An aspartate in a surface loop forms the only salt bridge between this target, V-type ATP synthase subunit F from Bacillota, and the starting nanobody. All structures and outcomes here are computed predictions about the interface, not measurements.

Target sequence: MYRVAILGDRESVLAFQALGLEIYSPHDSGETRDTLDRLAREDVGVIFITEQLAVQIPETIARYDDALTPAVILIPSGAGSLGIGMDKINRNVEKAVGSNIL

Starting nanobody: QVQLVESGGALVQPGGSLRLSCAASGFTVSTAWMRWYRQAPGKEREWVAGMLGEEGLTSYEDSVKGRFTISRDDARNTVYLQMNSLKPEDTAVYYCNVLRLRSYWGQGTQVTVSS

Predicted structure:
């Protein structure tokens, strides 16, 4: 079973729990870094992260550029971009499920 | 198919300026996290700067803040790195990169800062 997680503000990410994604809503850059690194140690296959969180931890994100897992994928945040975020998540989950990672 | 082509690397004197370009194809730069990395001789490749998403959120490694500026031209699907106040320690091959499920890399462009 492949784990898929999403990090972002609670309002942006809560709905994804119904799709089987693990949701996390860290409040600052330290918590964001610790959460992402922990999920990577737990062998989470795909980690989605909102752009607002990702820009707070650029060096942490870069650490996973060469990793086979996790695949770290950025998504827009905010309620106004939820439809765009869902489309991107659906496409990337389908690709990851049917790709080398799965 | 994702392609990144860097250009603009040159030999410059300390204190000089240089602008690197990264022409992208196969995706739209304004919807991605465009990043610059560099690799100095004998060292590991390191992240330098990035520009993220339609909002153009920027971030910089501490040693280049205030000296380097990342920008983009959406009409040309091209990202730039303006490097000012160059120092000998900025000497490296500079790589353009995009993160999409995996990293994709350009070929690199050599920047040399020497007196």

Numbering runs sequentially along each chain, without an antibody scheme, and every change is to the nanobody. Its Arg35 pairs with that aspartate, the target's Asp65, while its Trp33 lies against the target's Ala54, Pro58, Ile61 and Leu74. The starting design is the current lead until a candidate beats it.

What happens with histidine in place of Glu54, aspartate in place of Glu55 and threonine in place of Ser59? Predicted affinity falls, and no reliable pose emerges. In the lead, these CDR2 residues at most graze the target, at Gln52, Val55 and Pro58, so their contacts do not explain the loss.

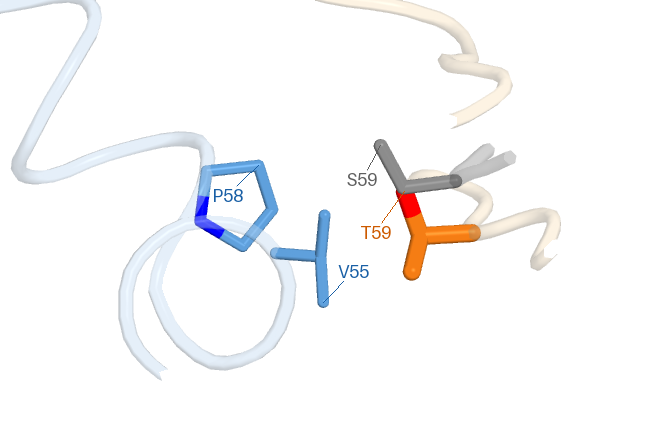
Threonine in place of Ser59 near the target's Val55 and Pro58, with the old side chain gray, the new one orange and target residues blue. In every panel, a dashed line is a polar contact in that particular model; the description keeps to bonds found in a majority of the models.

How does tryptophan fare in place of Leu99? Predicted affinity falls sharply, leaving the binding position uncertain. This CDR3 leucine only brushes the target's Ile61, Asp65 and Leu74, but a rigid double ring may need more room than that gap offers.

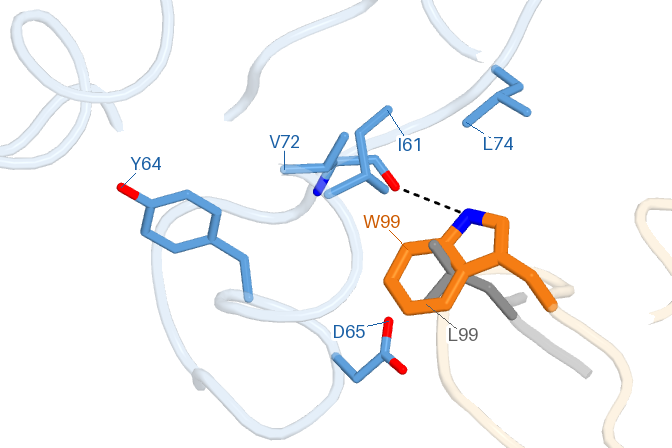
Tryptophan in place of Leu99, with the target's Ile61, Asp65 and Leu74.

What about phenylalanine in place of Trp33, aspartate in place of Gly53 and glutamine in place of Leu57? The result is a large fall in predicted affinity and no dependable pose. Phenylalanine shrinks CDR1's ring, glutamine puts a polar group where leucine met the target's Val55, and aspartate adds charge at a position without steady contact. Any could be responsible.

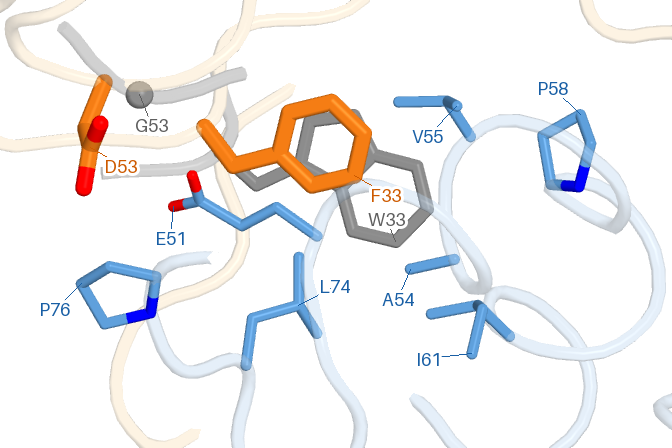
Phenylalanine in place of Trp33 and aspartate in place of Gly53, near the target's Glu51, Pro58 and Leu74.

How does CDR3 take valine in place of Arg102 and methionine in place of Ser103? Predicted affinity falls, and the arrangement becomes doubtful. Arg102 had no steady partner, while Ser103 rested against the target's Asp65. Two nonpolar side chains may be poor neighbours for this acidic loop.

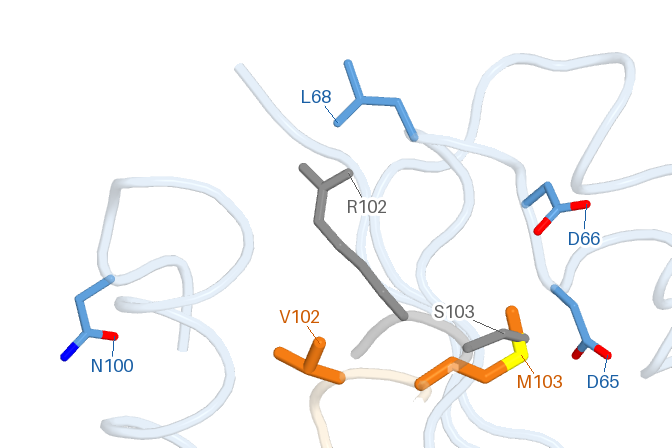
Valine in place of Arg102 and methionine in place of Ser103, near the target's Asp65 and Asp66.

What follows from glutamine in place of Thr31 and methionine in place of Leu99? A fall in predicted affinity, without a trustworthy pose. Thr31 in CDR1 had no lasting contact and Leu99 only faint ones, so the contacts offer no clear reason.

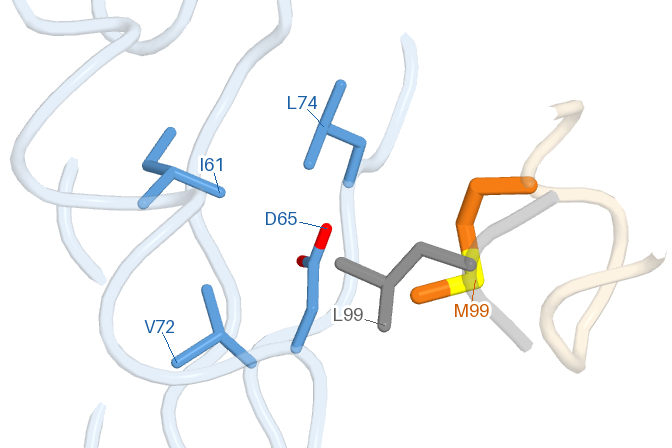
Methionine in place of Leu99, with the target's Ile61, Asp65 and Leu74.

Suppose phenylalanine in place of Trp33 comes with glycine in place of Glu55? Predicted affinity falls steeply, and the pose is unresolved. Glu55 merely skimmed the target's Gln52, whereas Trp33 covered a hydrophobic patch. The ring change is a suspect, though glycine could also loosen CDR2.

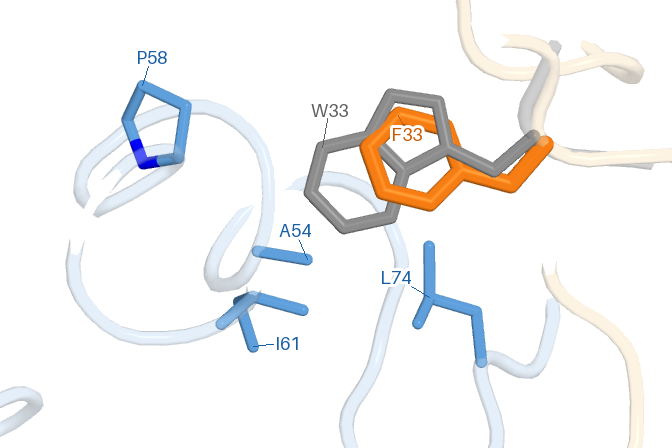
Phenylalanine in place of Trp33, overlaid on the earlier pose beside the target's Ala54, Pro58, Ile61 and Leu74.

What comes of lysine in place of Leu52 and tryptophan in place of both Leu57 and Leu99? Predicted affinity falls a long way, with no convincing pose. Leu52 touched the target's Glu51, Val55 and Leu74, and Leu57 also met Val55. Charge and bulk may disturb that packing, but tryptophan at 99 was already costly alone.

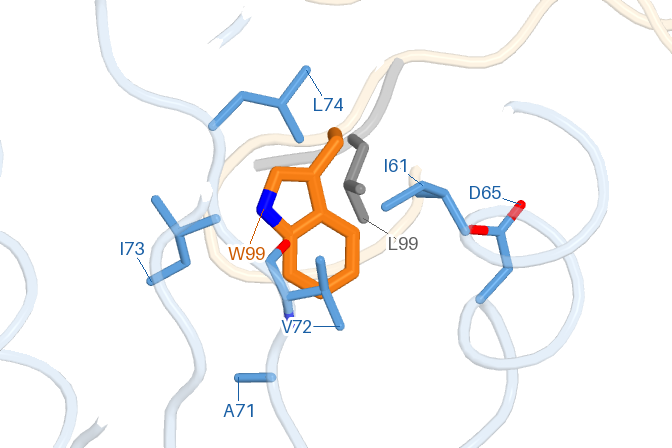
Tryptophan in place of Leu99, overlaid on the earlier pose near the target's Ile61, Asp65 and Leu74.

How about serine in place of Leu52, aspartate in place of Glu55 and alanine in place of Gly56? Predicted affinity rises, and this candidate becomes the current lead. Ser52 gives up leucine's hydrophobic contacts but hydrogen bonds to the target's Glu51, as do the backbones of the nanobody's Gly53, Glu54 and Asp55. Asp55 also bonds to the side chain and backbone of the target's Ser77, while Ala56 only grazes Glu51.

This network probably outweighs having Asp55 near Glu51's like charge. Elsewhere, a possible repulsion between the nanobody's Glu61 and the target's Glu59 disappears. No single change can claim the gain.

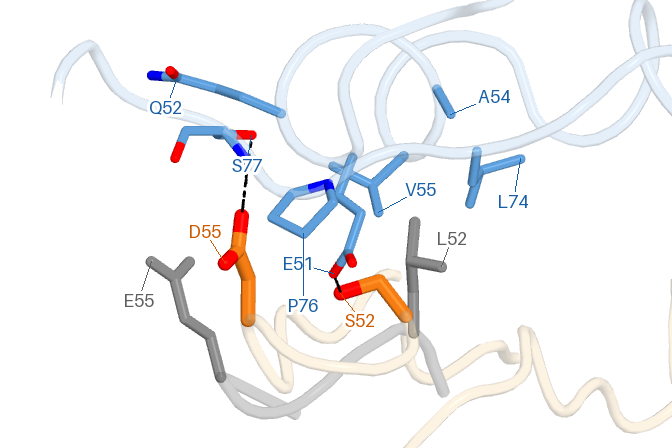
Serine in place of Leu52 and aspartate in place of Glu55, with the target's Glu51, Val55 and Ser77.

What does tyrosine do in place of Arg35? Predicted affinity falls heavily, and the complex has no settled pose. A neutral ring cannot reproduce this CDR1 arginine's salt bridge to the target's Asp65. Since the change comes alone, it suggests that the charge pair anchors the interface.

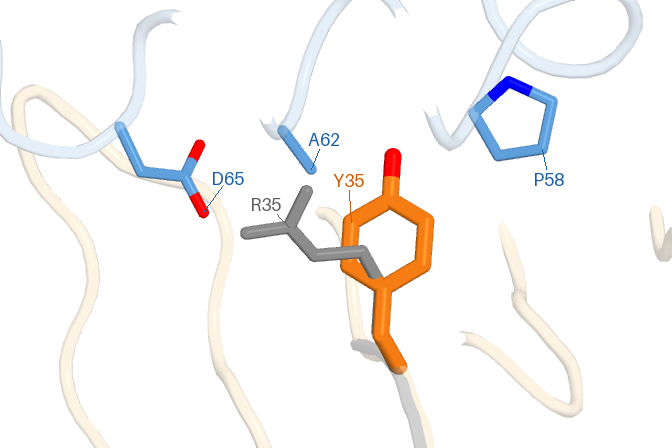
Tyrosine in place of Arg35, overlaid on the earlier pose with the target's Pro58, Ala62 and Asp65.

And alanine in place of Met34, with histidine in place of Glu54? Predicted affinity rises, so both enter the current lead. His54 keeps the backbone bond to the target's Glu51 and the contact with Pro76, and trades a like-charge approach to Glu51 for another hydrogen bond. Position 34 has no steady contact either way, making histidine the likelier, though unproven, contributor.

CDR3 also engages the target's Asp66, through an Arg102 salt bridge and Ser103's backbone, while Gly53 loses its bond. Histidine at 54 and aspartate at 55 both appeared in the first candidate, so their company evidently matters.

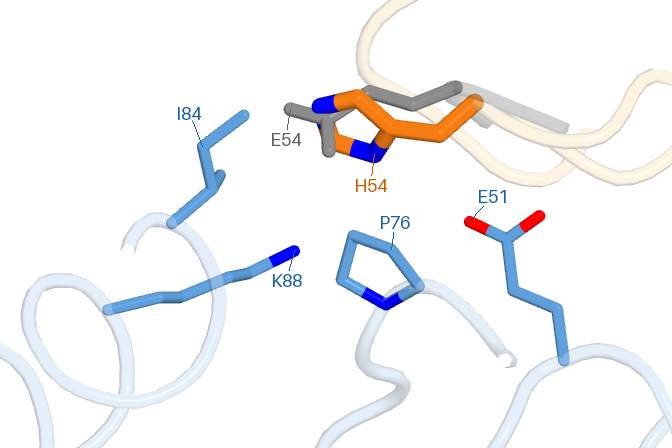
Histidine in place of Glu54, with the target's Glu51 and Pro76.

What is the effect of asparagine in place of Gly53, glutamine in place of Ser59 and phenylalanine in place of Leu101? Predicted affinity falls markedly, and no pose is secure. Gly53 sat lightly against the target's Glu51, Ser59 now bonded to Val55's backbone, and Leu101 lay against Ile73, Asn92 and Lys95. Every replacement is larger, so crowding is plausible.

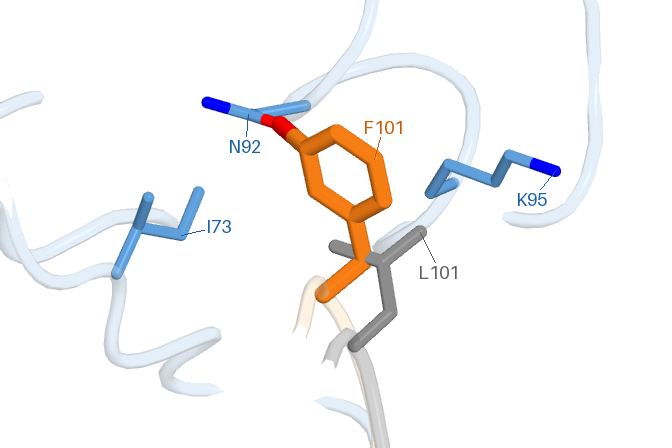
Phenylalanine in place of Leu101, with the target's Ile73, Asn92 and Lys95.

How does tyrosine compare in place of Trp33? Predicted affinity rises, and tyrosine joins the current lead. It keeps the target's Ile61 and Leu74 but gives up Ala54, Val55 and Pro58, so the contacts alone do not explain the gain. Ring size cannot be the whole story either: the similar phenylalanine accompanied losses, though on an earlier lead and never alone.

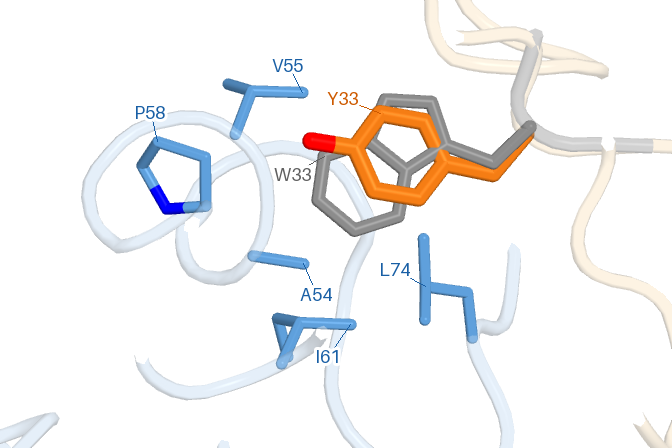
Tyrosine in place of Trp33, with the target's Ala54, Val55, Pro58, Ile61 and Leu74.

What if the nanobody takes isoleucine in place of Arg35, serine in place of Asp55 and asparagine in place of Ser103? Down goes predicted affinity, by a wide margin, with the pose in doubt. Isoleucine cannot form the salt bridge to the target's Asp65, which may be explanation enough. The other changes put contacts with the target's Ser77 and Asp66 at risk.

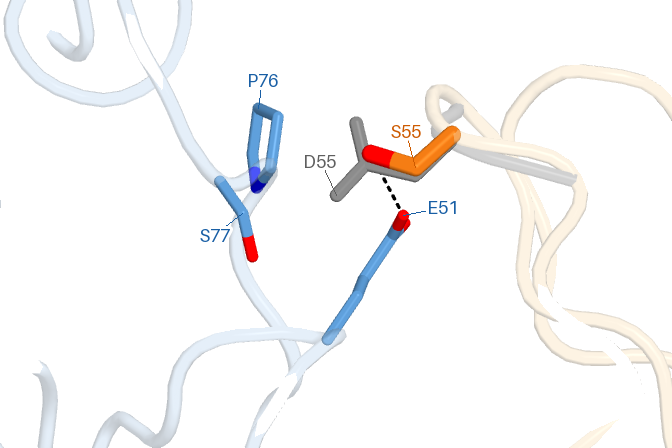
Serine in place of Asp55, with the target's Glu51, Pro76 and Ser77.

Where do phenylalanine in place of Leu57, proline in place of Ser59 and isoleucine in place of Arg102 take the design? To a large fall in predicted affinity and no credible pose. Leu57 lay against the target's Gln52 and Val55, and proline cannot donate Ser59's hydrogen bond to Val55's backbone. Arg102 by now only brushed the target's Asp65 and Asp66, so the CDR2 changes look the likelier cause.

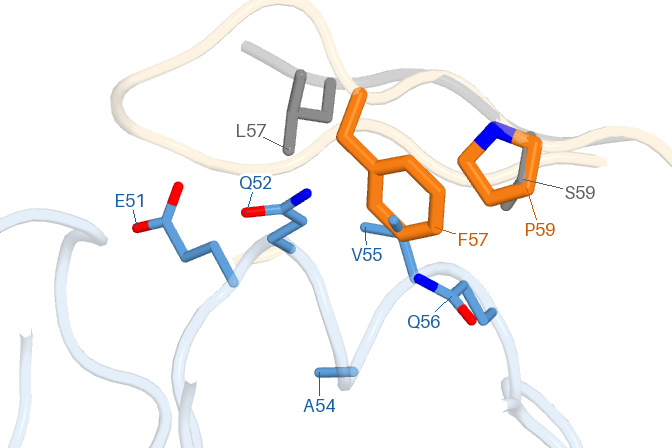
Phenylalanine in place of Leu57 and proline in place of Ser59, overlaid on the earlier pose near the target's Gln52 and Val55.

What about asparagine in place of Ser59 and serine in place of Arg102? Predicted affinity holds about level, and the current lead stays. Asn59 preserves the bond to the backbone of the target's Val55, though not the packing. Ser102 touches the target's acidic loop as lightly as arginine did, suggesting that this charge is dispensable.

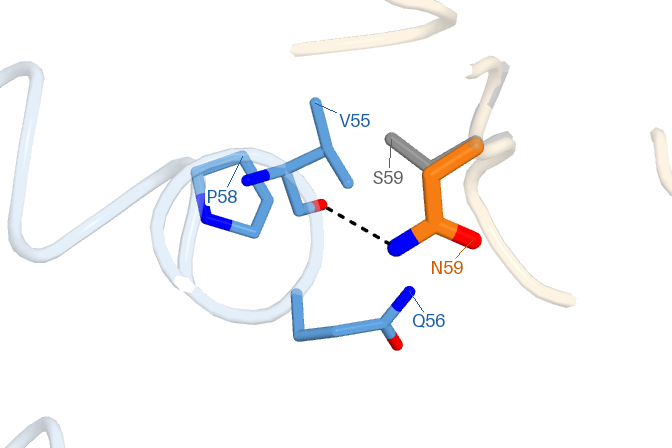
Asparagine in place of Ser59, with the target's Val55, Gln56 and Pro58.

How does isoleucine in place of Arg35 combine with histidine in place of Ser52? Predicted affinity falls substantially, and the binding position is unclear. The salt bridge to the target's Asp65 is again impossible, and histidine may be too large for serine's spot beside the target's Glu51.

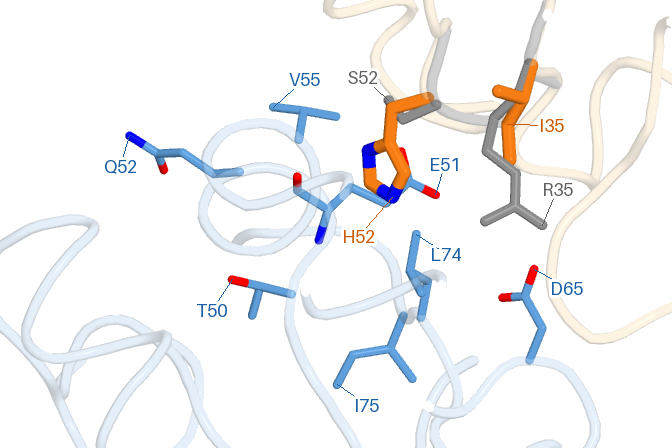
Isoleucine in place of Arg35 and histidine in place of Ser52, overlaid on the earlier pose with the target's Asp65 and Glu51.

The best design overall carries Tyr33, Ala34, Ser52, His54, Asp55 and Ala56. Its predicted affinity is far above the starting design's, and its interface is modelled with confidence.

Final nanobody: QVQLVESGGALVQPGGSLRLSCAASGFTVSTAYARWYRQAPGKEREWVAGMSGHDALTSYEDSVKGRFTISRDDARNTVYLQMNSLKPEDTAVYYCNVLRLRSYWGQGTQVTVSS

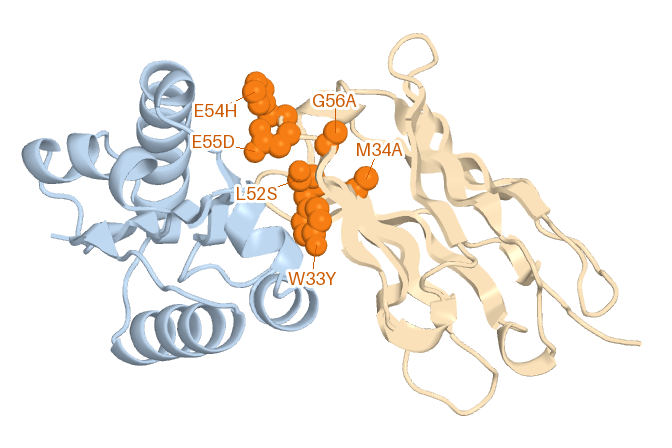
The final complex, with the target pale blue, the nanobody pale orange and side chains that differ from the start as orange spheres.

For this target, the predictions favor arginine at nanobody position 35 facing the target's Asp65, and tyrosine at 33 against its Ile61 and Leu74. They favor a polar CDR2 around the target's Glu51 and Ser77, with serine at 52, histidine at 54 and aspartate at 55. The target's Val55 is served by leucine at 57 and a compact hydrogen bond donor at 59. In CDR3, leucines at 99 and 101 meet the target's Asp65 and Ile73 respectively, and serine at 103 bonds to its Asp66 through the backbone.

The predictions most clearly disfavor losing Arg35 or putting tryptophan at 99. Added bulk at nanobody positions 52, 53, 57 and 101 also deserves caution, although that evidence comes only from combined changes.